Designing a minibinder for a dTTP/UTP pyrophosphatase

An exposed strand edge offers backbone hydrogen bonds, but a binder that takes them must also accommodate the nonpolar and charged side chains on either side. This was the problem posed by the dTTP/UTP pyrophosphatase from Thermotogae. Every structure here, and every gain, loss or tie, was computed rather than measured.

Target sequence: MILASGSPRRRELLELAGIRFRCVEPMHGEELIGEGNIEDEVLRLARKKVFSIKDTPESGLILGADTVVICEGVVLGKPQNRDNAIEMLRNLSGKMHSVLTGVVIASEDEVIEFVEKTDVEFRELPEGLINDYVDSGLAMDKAGSYGIQDRGAVFVKRIVGDFYNVMGLPVGRIWEILHERGALAV

Starting binder, 67 residues: QREREEAALLRLFRIKRRLQLAEENPSAWEDEEDPDGERIQVYTAPAEDEEEDEPVERLFREYFRNQ

Computed backbone of the complex, before any changes:
Amino acid sequence: MILASGSPRRRELLELAGIRFRCVEPMHGEELIGEGNIEDEVLRLARKKVFSIKDTPESGLILGADTVVICEGVVLGKPQNRDNAIEMLRNLSGKMHSVLTGVVIASEDEVIEFVEKTDVEFRELPEGLINDYVDSGLAMDKAGSYGIQDRGAVFVKRIVGDFYNVMGLPVGRIWEILHERGALAV
Amino acid sequence: QREREEAALLRLFRIKRRLQLAEENPSAWEDEEDPDGERIQVYTAPAEDEEEDEPVERLFREYFRNQ
């Protein structure tokens, strides 16, 4: 199986699940989520990643994913700079937000799609904590300016849904789908 | 060796064709459940015929000819 992603976190999650794969970075320009239905947009971006792959999958499967953070109806991407990252974390402080991942699994015979939603509640974040986290350099490559698996763990009060989805890939559901299709070598 | 590479590229083109057909036919997707009973959407190519496979093979061979 090819994972159409350059994300170290998605690679680690598939390794954790014991799924055999190879990473290929998608060949597309960075594209922001558009207006309209968010679930359709994350799936569209995930499909584009899969479609961009020029490497041949030995197993005949390509997996793509796209992840967004939504707070109070607003999509939060990766921060543009330090000040933007700080502002995002201030806006998330003490609130609920949702993490949506669009997943696309494509083969010669079928295309399977789903959106995984996980709700995350933040603690109230002291200003010093926000500044320290952003200045550590952990915020800049992540939607919503934080990672749950790193020092951003102290931001999280509660999760409703799949924890690994917050990291960027709902590997449990992916594993179950692949297993049902006989795509795992177990 | 060259035949193995061509077969692998043909598989890739078939996968891309599936994605293209899926996107062009939004009404042909079916709602299904994964093993946990959670909703997924599935596009399965019509099990129709060689015509679909033949166009992909033809496009694939033309691509290699133009390399």

The binder laid its first helix across the target's Val50, Phe51 and Ala106, and paired its second strand with the target's Val111 and Glu113. Each variant was made from the best design so far, called the incumbent, which at first was this starting binder.

In silico, glutamine in place of Leu12 with leucine in place of Ala45 lowered affinity sharply. Leu12 had rested against the target's Lys54 and Thr56. Glutamine left Thr56 and hydrogen-bonded to the backbone of Lys54 and Asp55, while binder position 45 lost its backbone bond to the target's Asp109. New hydrogen bonds may repay little when the groups involved must first shed water.

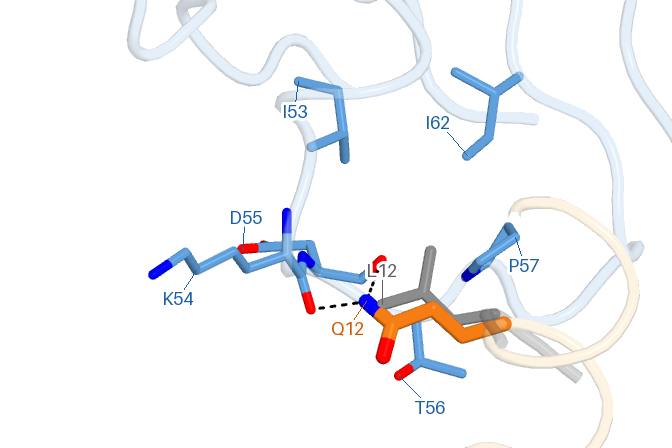
Glutamine in place of Leu12, with the old side chain gray, the new one orange, and target residues including Lys54, Asp55 and Thr56 blue. These views use one predicted model apiece and draw its polar contacts as dashes; a bond that most other predictions lack is treated as absent in the text.

Glutamine in place of Lys16 with phenylalanine in place of Leu19 was predicted to be strongly affinity-reducing. Lys16 had bonded to the backbone of the target's Phe51 and Ile53, and Leu19 had nestled among its Val50, Phe51, Ala106 and Val111. The variant could not be placed reliably on the target, so no new contacts could explain the loss.

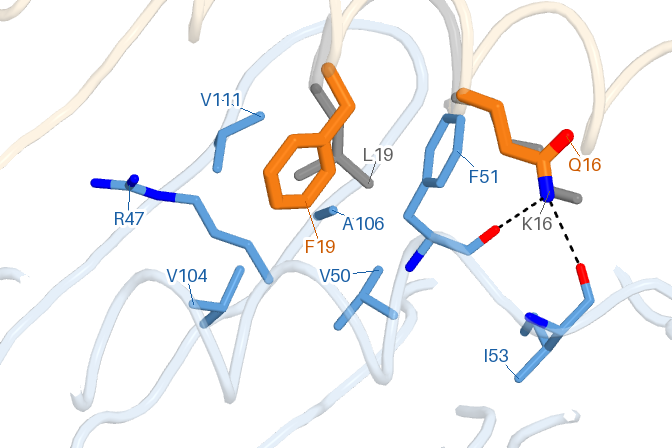
Phenylalanine in place of Leu19 and glutamine in place of Lys16, with the target's Val50, Phe51 and Ile53.

The variant with phenylalanine in place of Glu38 and leucine in place of Gln41 was compared with the incumbent, and its modelled binding was judged worse. Both edits lay on the second strand. The ring added contact with the target's Phe114, and Leu41 kept the backbone bond to its Glu113. However, the binder's Asp34 and Pro35 lost their packing against the target helix bearing Glu176, Ile177 and Glu180, perhaps outweighing the local gain.

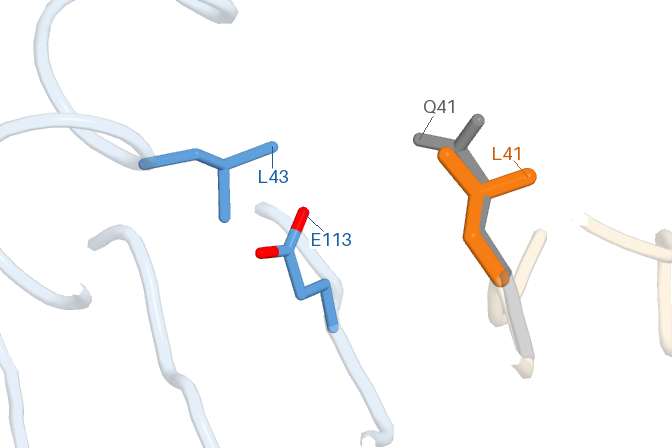
Leucine in place of Gln41, with the target's Leu43 and Glu113.

By calculation, lysine in place of Glu38 with asparagine in place of Gln41 left affinity about the same. Lysine formed a salt bridge with the target's Glu116 but sat near its like-charged Arg173, and the binder's Ala45 lost its backbone bond. Position 41 again stayed paired with the target, as befits a main-chain contact. The incumbent stood.

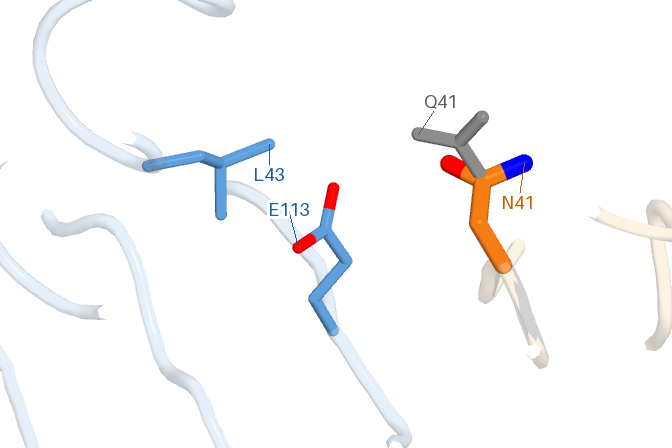
Asparagine in place of Gln41, with the target's Leu43 and Glu113.

The prediction for alanine in place of Arg14 with asparagine in place of Glu32 was roughly affinity-neutral. The binder's helix gave up a salt bridge to the target's Glu108, and its first strand gave up another to Arg181. Neither seemed essential, perhaps because water competes well for surface charges. Neither edit was kept.

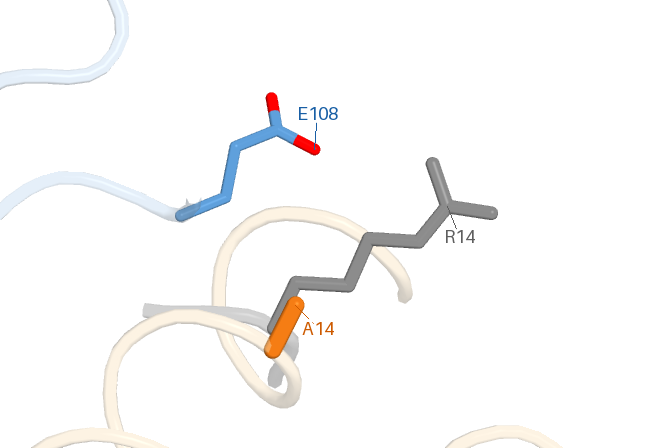
Alanine in place of Arg14, with the target's Glu108.

Set against the incumbent, the variant with valine in place of Leu19 and proline in place of Val42 was predicted to bind far worse. No dependable model of the complex emerged. Valine may have reached less far into the nonpolar patch, and proline may have distorted the strand where Val42 had touched the target's Glu110 and Ile112.

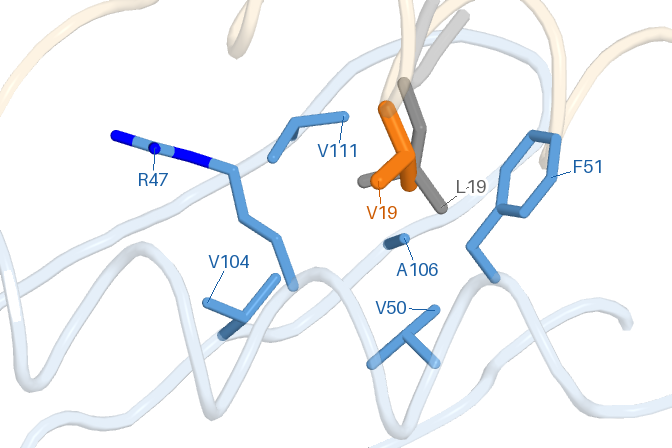
Valine in place of Leu19, with the target's Val50, Phe51, Ala106 and Val111.

In silico, valine in place of Ile40 with leucine in place of Ala45 lowered affinity. The shorter side chain at position 40 still met the target's Phe114 but no longer reached Ile112. Leu45, in the loop after the strand, again lacked the backbone bond to the target's Asp109. This suggested that leucine fitted poorly there, although it was never tried alone.

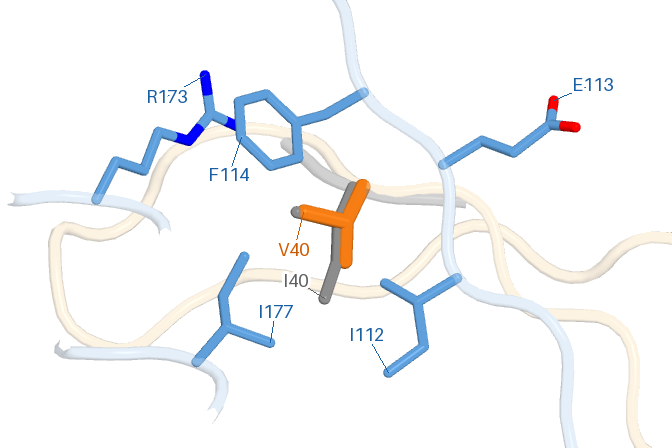
Valine in place of Ile40, with the target's Ile112 and Phe114.

Phenylalanine in place of Leu19 with tyrosine in place of Ile40 was computed to be strongly affinity-reducing. Both rings found extra partners on the target: Phe19 reached Arg47 and Val104, and Tyr40 reached Ile177 and hydrogen-bonded to Arg181. Yet the binder's Glu23 and Asp34 lost their salt bridges to the target's Arg47 and Arg173. The added bulk may have disturbed the surrounding fit.

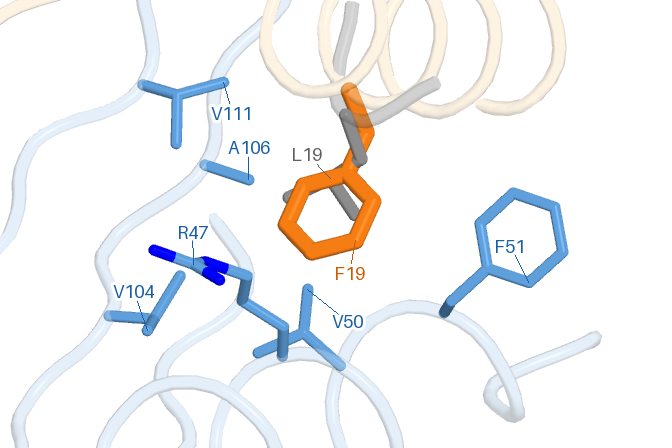
Phenylalanine in place of Leu19, with the target's Arg47, Phe51 and Val104.

The variant with tyrosine in place of Arg18 and arginine in place of Glu38 was weighed against the incumbent, and its predicted binding was better. From the helix, Tyr18 lay along the target's Glu108 through Val111, adding contact with Glu110 and shifting a hydrogen bond from the backbone of Glu108 to that of Asp109. Arg38 bridged to the target's Glu116 despite nearby Arg173. Lysine had made that bridge without net gain, which hinted at a role for the tyrosine but did not isolate it. Both edits were carried forward.

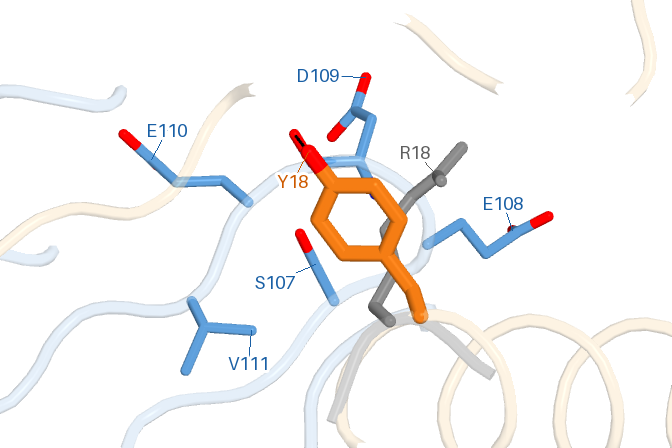
Tyrosine in place of Arg18, with the target's Glu108, Asp109, Glu110 and Val111.

Arginine in place of Glu33 with asparagine in place of Asp34 was expected to lower affinity greatly against the new incumbent. On the first strand, Arg33 found no lasting partner, and neutral Asn34 lost the salt bridge to the target's Arg173 and the contact with Ile177. The binder's Pro35 also came away from that target helix, so the edits may have loosened this whole flank.

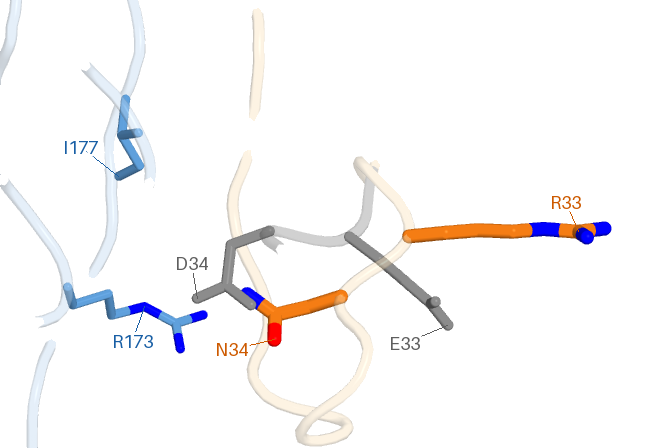
Asparagine in place of Asp34 and arginine in place of Glu33, with the target's Arg173 and Ile177.

The forecast for phenylalanine in place of Leu12 with tyrosine in place of Arg38 was strongly affinity-reducing. In the incumbent, Leu12 had touched the target's Lys54 and Pro57, and Arg38 had paired with its Glu116. Tyrosine could not supply that charge, but without a trustworthy bound structure the cause remained open.

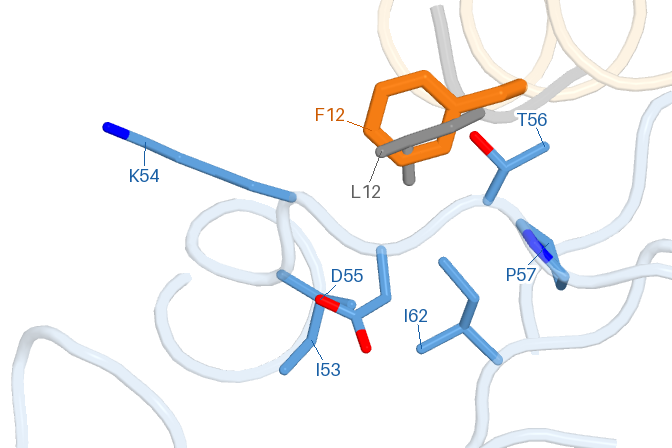
Phenylalanine in place of Leu12, with the target's Lys54, Thr56 and Pro57.

Beside the incumbent, the variant with valine in place of Ile15 and alanine in place of Arg38 was judged far worse in modelled binding. Val15 kept most of the helix residue's contacts but lost the target's Gly60, and Ala38 surrendered the bridge to its Glu116. Packing by the binder's Asp34 and Pro35 fell away too. Either shortening could have been responsible.

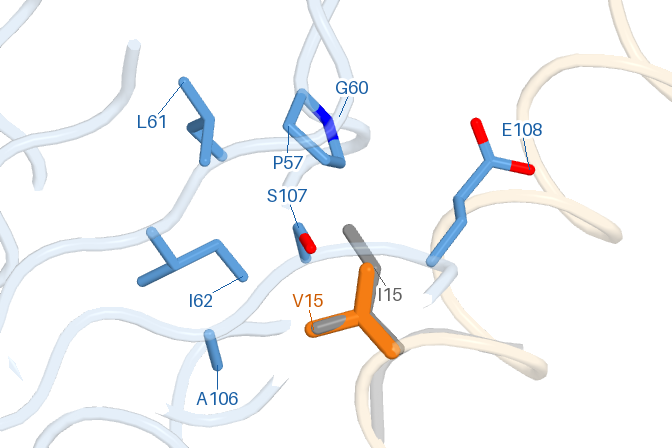
Valine in place of Ile15, with the target's Gly60, Ile62 and Ala106.

In silico, isoleucine in place of Ala22 with leucine in place of Trp29 raised affinity. Ala22 had only grazed the target's Val111, whereas isoleucine reached from the helix to both Val111 and Arg47. In the binder's loop, Leu29 kept the target's Glu113 but released Val111. The larger residue may have taken over surface vacated by the tryptophan, and the pair entered the incumbent together.

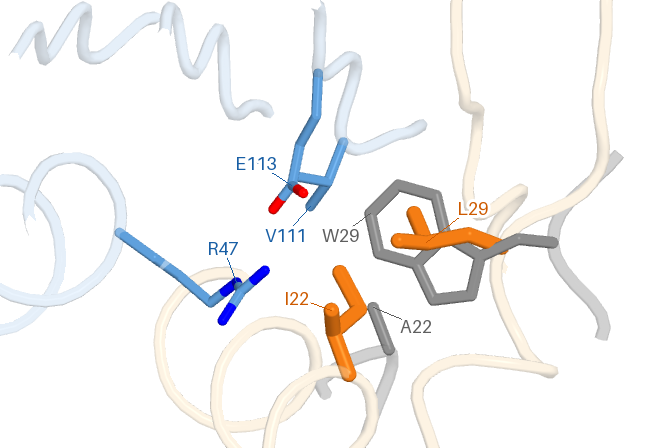
Leucine in place of Trp29 and isoleucine in place of Ala22, with the target's Arg47, Val111 and Glu113.

Lysine in place of Gln20 with lysine in place of Arg38 was predicted to be about affinity-neutral. Helix position 20 lost its contact with the target's Phe51, while Lys38 preserved the bridge to its Glu116, suggesting that either positive side chain could serve. The incumbent was retained.

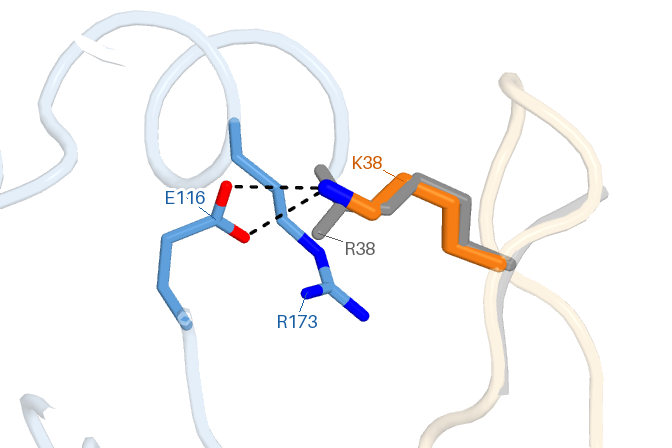
Lysine in place of Arg38, with the target's Glu116 and Arg173.

The variant with serine in place of Gln1 and alanine in place of Pro35 was compared with the incumbent, and its computed binding was roughly equivalent. Binder position 1 had no steady partner before or after. In the loop between the strands, Ala35 lost the target's Ile177 but stayed against Glu176 and Glu180, gaining a backbone hydrogen bond to the latter. These edits were not adopted.

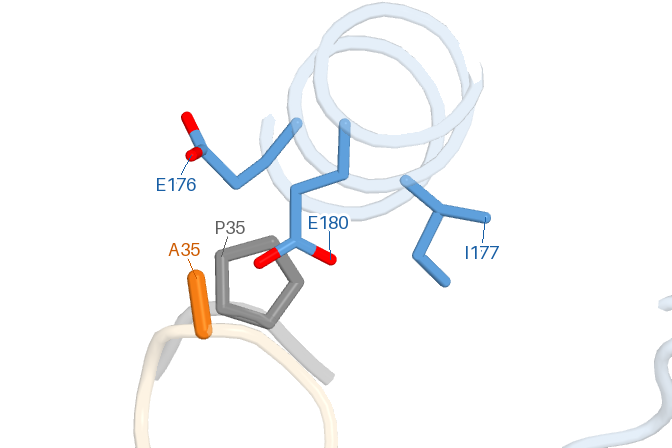
Alanine in place of Pro35, with the target's Glu176, Ile177 and Glu180.

The best design overall carried Tyr18, Ile22, Leu29 and Arg38. It had a confidently modelled interface and was predicted to bind far better than the start.

Final sequence: QREREEAALLRLFRIKRYLQLIEENPSALEDEEDPDGRRIQVYTAPAEDEEEDEPVERLFREYFRNQ

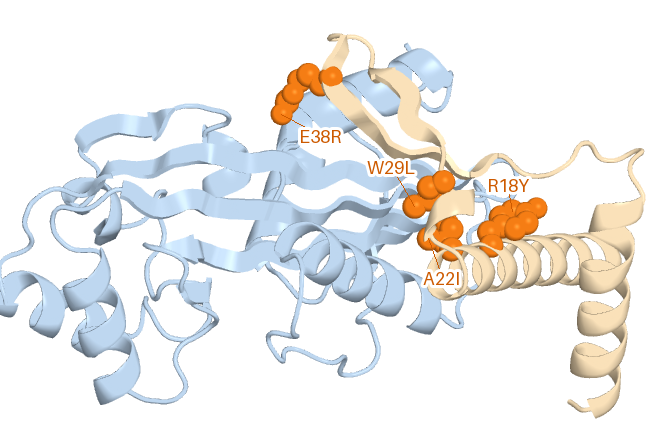
The final complex, with the target pale blue, the binder pale orange, and side chains that differ from the start as orange spheres.

The predictions favored a binder helix with aliphatic side chains: Leu12 against the target's Lys54 and Thr56, Ile15 against its Ile62 and Ala106, and Leu19 and Ile22 around its Arg47 and Val111. They also favored Tyr18 on that helix and Leu29 in the following loop. On the second strand they favored backbone pairing through positions 41 and 43, with Ile40 and Val42 covering the target's Ile112. Nearby, the preferred designs held an acidic Asp34 opposite the target's Arg173 and a positive residue at position 38 opposite its Glu116.

Since every edit had a partner, the cautions were less certain for any single position. The predictions disfavored variants that enlarged or shortened the binder's Leu19 or Ile40, shortened Ile15, made position 12 polar or aromatic, removed the charge at 34 or 38, or placed proline at 42 or leucine at 45. What they favored was nonpolar side chains sized to their sites, around an undisturbed strand pairing.